A surface of acidic and amide side chains, interspersed with small hydrophobic patches, poses a chemical problem: a binder must cover the nonpolar groups while replacing the hydrogen bonds that the polar ones make with water. Here such a site, on an ArsR/SmtB family metalloregulator transcription factor from Ligilactobacillus, was the target of a nanobody. All structures and effects on binding were computed, and none was measured.

Target sequence: MTIELLQKDQERAKIFKALSEVKRIEIIRYLYQSKSVHSCGDIETSLNMSKSNRSYHLKILQEVNLINVERQGQFKIISINEQPFHEFLPGFLESL

Starting nanobody: QVQLQESGGGLVQPGGSLRLSCAASGSISTRKAFGWYRQTPGNQRELVATIISENKTDYADSLKGRFTISRENAENTVYLQMNSLKPEDTAIYYCKYLEIRRYPPNEHYWGQGTQVTVSS

In silico complex, binder last:
Amino acid sequence: MTIELLQKDQERAKIFKALSEVKRIEIIRYLYQSKSVHSCGDIETSLNMSKSNRSYHLKILQEVNLINVERQGQFKIISINEQPFHEFLPGFLESL
Amino acid sequence: QVQLQESGGGLVQPGGSLRLSCAASGSISTRKAFGWYRQTPGNQRELVATIISENKTDYADSLKGRFTISRENAENTVYLQMNSLKPEDTAIYYCKYLEIRRYPPNEHYWGQGTQVTVSS
């Protein structure tokens, strides 16, 4: 067992925990299928989520680097980060 | 590669109006946001206005009602309409383009700026 392999398995475990909730999978599908820029408000409206519920789930996804959040003015722009999916979960995004 | 060209700056009397333009060229993404910022000597750039998808806009609180950001149908040129100009609006105005990437980091591009001077 190398230190690199152990670190990768630790990262896999964090990603699995983040994806162990249906609502967070719905958020990932929404972001993956979209071709435009989305704010936090778009998540609330499109997925019928309260502001507090949306913030809770987005924070979990952001902490494991599955989404990117960029602020511009009042907007929090939410986007998918495809790199960890392709690295640790090949084929997952395409199955959505 | 994105290049931004601002235009429309100049000298104007208090109470006057100016319309700034920012033309973006190069490899323009559909996942983009535009903004206008301004800077006075010795200060950091401050947000003036931003526009994202579906023409959603935001403004600095002190500028609401006087400044309007918009874009043309092709979405590669953005405008800043500045009305009821005051001497404190004197600054260099910069266009900013933000490209939202699916593989971080996002890309940030700035124009070279256009001077706006409000003086009698």

Residues were numbered sequentially along each chain, without an antibody numbering scheme. In the starting model, CDR1 lay against target S34 to S36, CDR2 reached V37, D42 and the Q72 to F75 segment, and CDR3 extended from E70 to E82 and H86.

The first mutant, K56L with T57M and H108D, was predicted to bind far worse than the start. Binder K56 had formed a salt bridge with target D42, and H108 a hydrogen bond with target E70, while T57 only grazed the surface. No reliable pose emerged, but removing a charge pair and placing an acid beside E70 were plausible penalties.

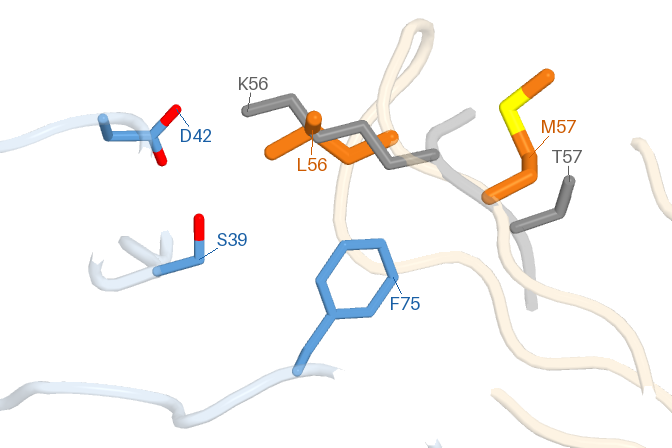
K56L and T57M near target S39, D42 and F75, with old side chains in gray, new ones in orange and target residues in blue. Throughout, dashed lines are the polar contacts of just the one model drawn; the discussion ignores those that don't recur across predictions.

Combining T50I, L98V and N106W was predicted to destabilize the complex greatly. Binder T50 had hydrogen-bonded to target Q72, and L98 and N106 had contacted target E70. The new geometry was uncertain, although isoleucine lacks threonine's hydroxyl and tryptophan may have been too bulky.

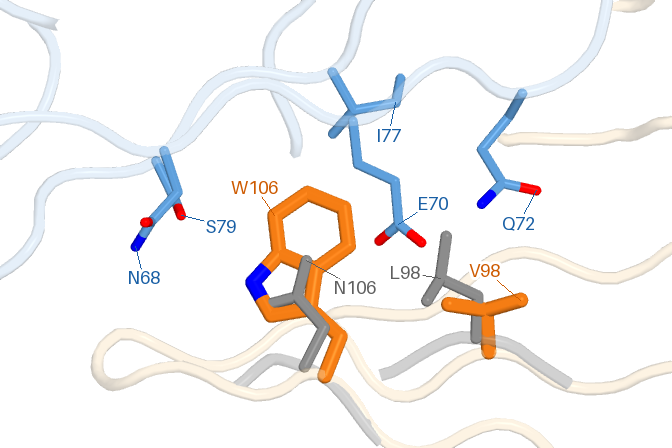
N106W and L98V near target N68, E70 and Q72.

With S53Y and T57L, the modelled interaction became weaker. Binder S53 had hydrogen-bonded to the backbone of target V37, whereas tyrosine only brushed V37 and D42, suggesting a poorer fit for the ring. Position 57 stayed peripheral.

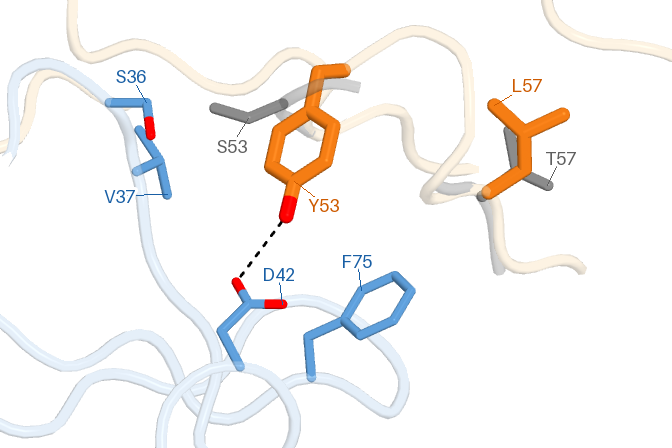
S53Y and T57L beside target V37, D42 and F75.

Pairing T57L with R102Q also came out behind in the prediction. Glutamine kept hydrogen bonds to target E82 but lost arginine's salt bridge there and its contacts with target Y32, so both charge and reach probably mattered. Binder L57 again contributed little contact.

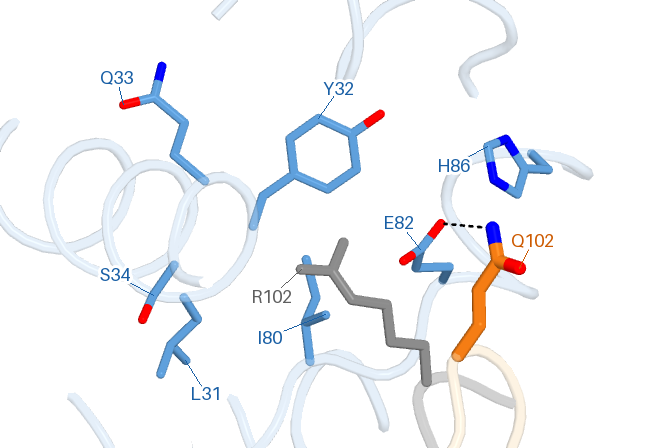
R102Q among target Y32, I80 and E82.

A33V with K56R was predicted to stabilize the complex, and this mutant became the best design so far. Valine packed against target V37 and I77, where alanine had made scant contact. Arginine retained the salt bridge to target D42 and exchanged packing on F75 for a hydrogen bond to S39. Either edit might have offset the contacts that binder F34 and T50 lost with target Q72.

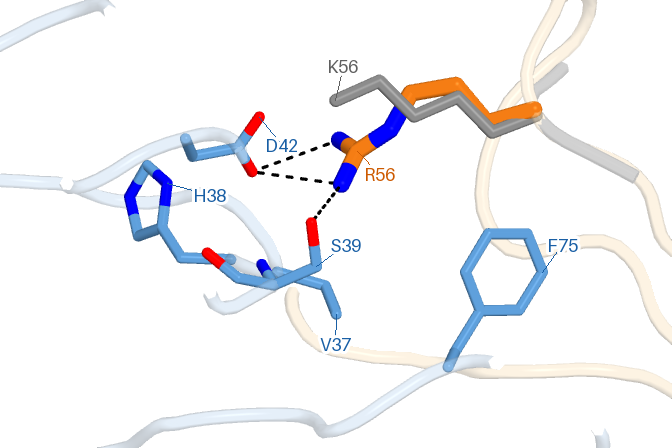
K56R beside target S39, D42 and F75.

On this background, V33A with P105G was predicted to be strongly deleterious. The reversion removed the methyl groups that met target V37 and I77. Binder P105 had no persistent contact, but glycine may have loosened CDR3; no dependable pose was available to check either explanation.

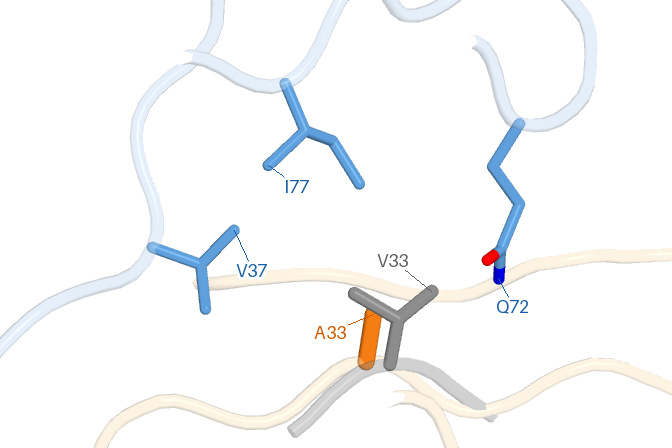
V33A near target V37, Q72 and I77.

The mutant carrying R31S, T50E and Y103N fell far behind in the prediction. Asparagine replaced tyrosine's packing on target E82, Q83 and H86 with a hydrogen bond to the Q83 backbone, and serine bonded to the target K35 backbone without packing there. Binder E50 gained hydrogen bonds to target Q72 and Q74, but binder D58 lost its bond to the Q74 backbone. Lost aromatic contact and the cost of desolvating an acid may have outweighed the new bonds.

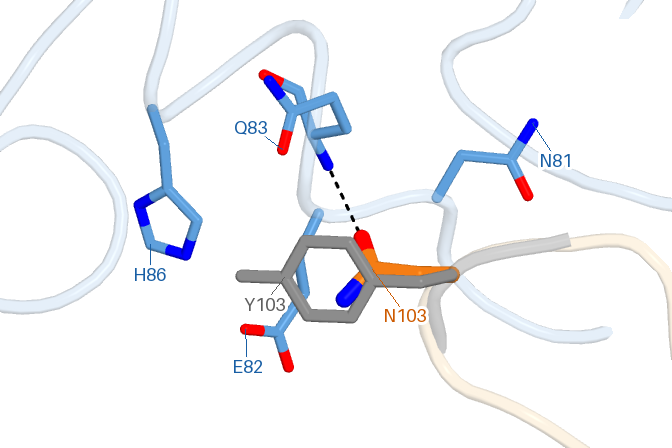
Y103N beside target E82, Q83 and H86.

R56Y with D58E made the modelled interaction much weaker. Tyrosine still bonded to target S39 but could not form the D42 salt bridge, while the longer glutamate lost aspartate's hydrogen bonds to target Q74. Binder R102 also lost contact with target Y32.

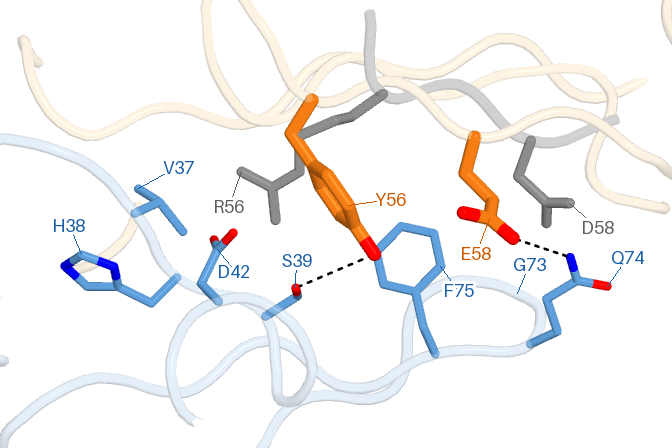
R56Y and D58E near target S39, D42, Q74 and F75.

Much worse binding was likewise predicted for Y103L with N106K. These edits removed the ring lying against target H86 and the amide bonded to target E70. Lysine might in principle have paired with E70, but the nanobody could not be placed with confidence.

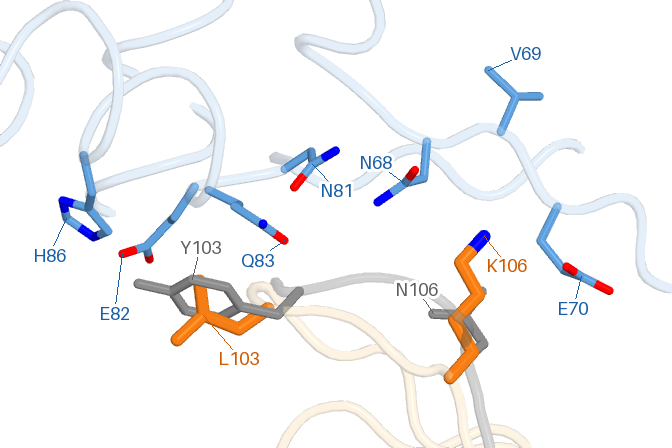
Y103L and N106K near target E70, E82 and H86.

R31Y with I100L was predicted to destabilize the complex markedly. Tyrosine gave up arginine's hydrogen bond to the target S34 backbone and packed along K35 to V37, while leucine touched target V37 as well as I77. These contacts did not explain so large a decline.

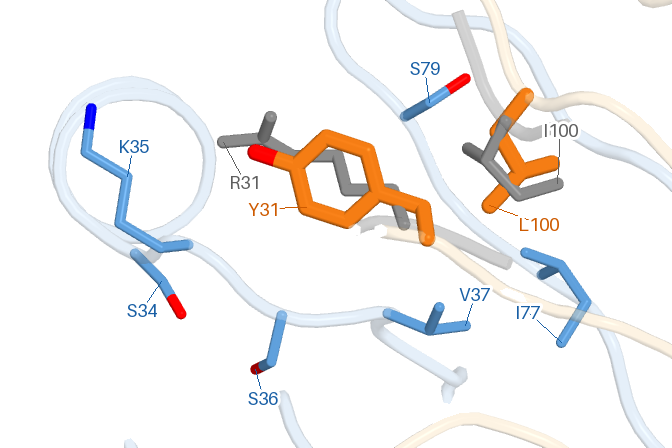
R31Y and I100L near target S34, K35, V37 and I77.

R31L, Y103W and P104G together came out ahead in the prediction and were carried forward. Leucine packed on target S36 and V37, and tryptophan covered target E82, Q83 and H86 without tyrosine's hydrogen bond. Where proline had rested against target N68 and N81, glycine formed backbone hydrogen bonds, perhaps helped by its free NH and flexibility. The individual contributions could not be separated.

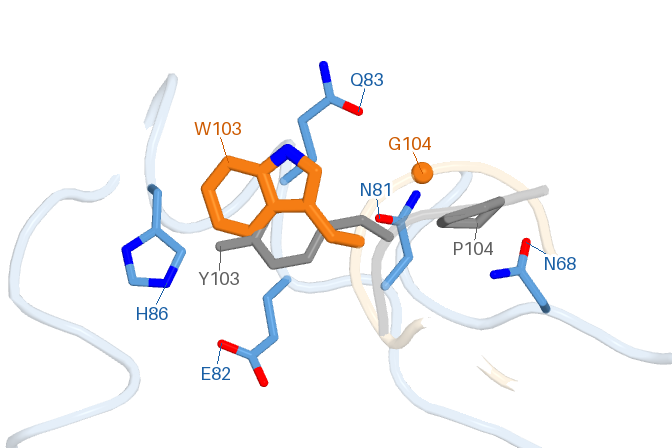
Y103W and P104G beside target N68, N81, E82 and H86.

Against this new best design so far, K32G with W103Y was predicted to bind worse. Binder position 32 remained marginal, and tyrosine met the same target residues as tryptophan. A smaller ring or a more flexible CDR1 could have been responsible, but the contacts did not settle it.

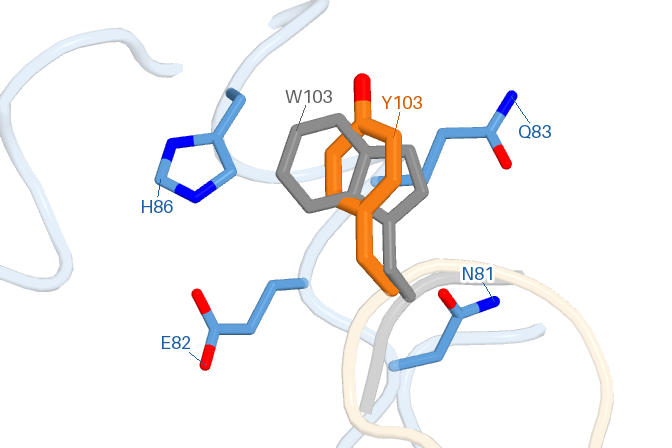
W103Y against target E82, Q83 and H86.

The modelled interaction also weakened with L31F, V33I and I52M. Phenylalanine added contact with target K35, but binder position 33 lost target V37 and position 52 lost target I77. Shape seemed to matter more than hydrophobic bulk on this patch.

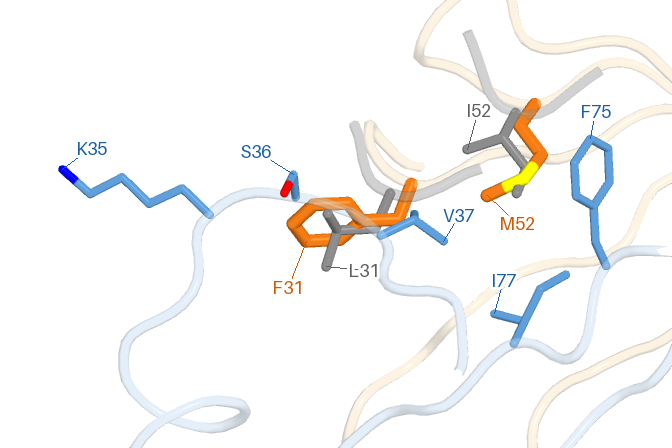
L31F and I52M around target K35, V37, F75 and I77.

K32N with E107A was predicted to be beneficial, giving a new best design so far. Asparagine, like lysine, only skimmed target V37, and neither residue at binder position 107 held a lasting contact. The interface offered no explanation, although an effect on loop conformation was possible.

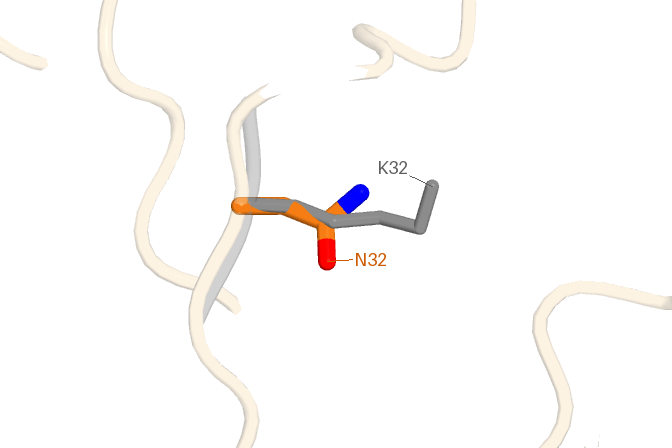
K32N, with no target residue close enough to be drawn.

Adding T50S and L98R was predicted to be highly deleterious. Arginine gained a salt bridge to target E70 and a hydrogen bond to Q72, but binder K96 lost its own Q72 bond, and serine lacked threonine's packing on target F75. The new charge pair apparently could not compensate.

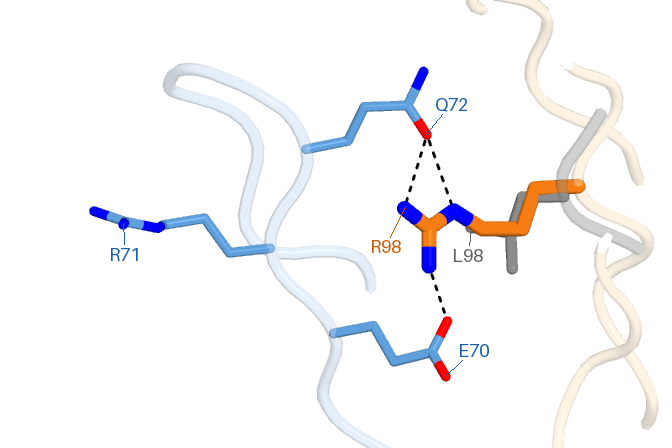
L98R beside target E70, R71 and Q72.

L31M with R56T came out behind in the prediction. Methionine packed on target K35 instead of S36 and V37. Threonine touched target F75 but lost arginine's bonds to V37, S39 and D42, presumably because it is short and uncharged.

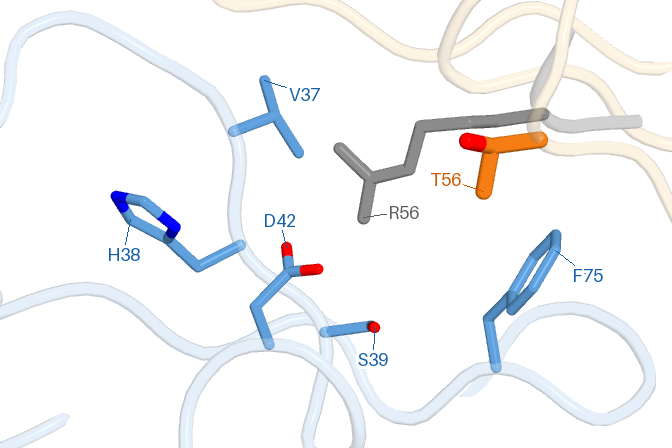
R56T near target V37, S39, D42 and F75.

Weaker binding was predicted for D58S with I100V. Serine lost the hydrogen bond to the target Q74 backbone, and binder F34 and T50 lost theirs to target Q72. Valine's packing on target V37 and new backbone bonds from binder R101 seemed insufficient in exchange.

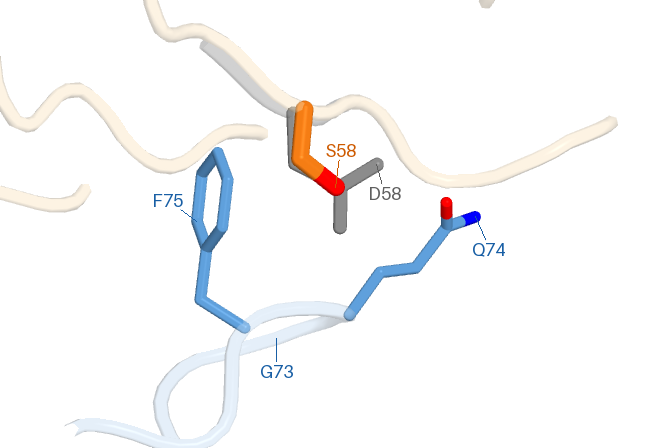
D58S beside target G73, Q74 and F75.

The best design overall carried R31L, K32N, A33V, K56R, Y103W, P104G and E107A. It was predicted to bind far better than the start, with a confidently modelled interface.

Final nanobody: QVQLQESGGGLVQPGGSLRLSCAASGSISTLNVFGWYRQTPGNQRELVATIISENRTDYADSLKGRFTISRENAENTVYLQMNSLKPEDTAIYYCKYLEIRRWGPNAHYWGQGTQVTVSS

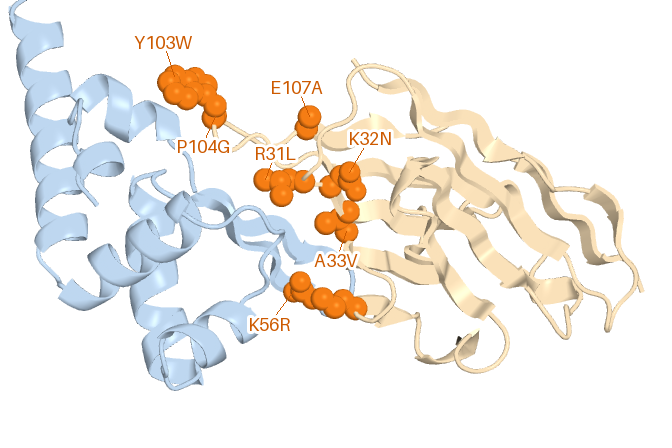
The final complex, with the target in pale blue, the binder in pale orange and side chains that differ from the start as orange spheres.

Although edits were never tested singly, the predictions favored a consistent arrangement. Arginines at binder positions 56 and 102 paired with target D42 and E82 while also reaching nearby backbone. Moderately sized aliphatic residues, binder L31, V33 and I52, covered the target patch around V37 and I77. A large aromatic at binder position 103 lay on target E82, Q83 and H86, beside a glycine whose backbone bonded to N68 and N81. Binder T50 and D58 supplied short polar side chains for target Q72 and Q74, and binder N106 and H108 supplied hydrogen bonds for target E70. The predictions disfavored mutants that removed either salt bridge, shrank the ring at 103, put aromatics at 31 or 53, or introduced new charges beside target E70 and Q72, even when extra contacts appeared.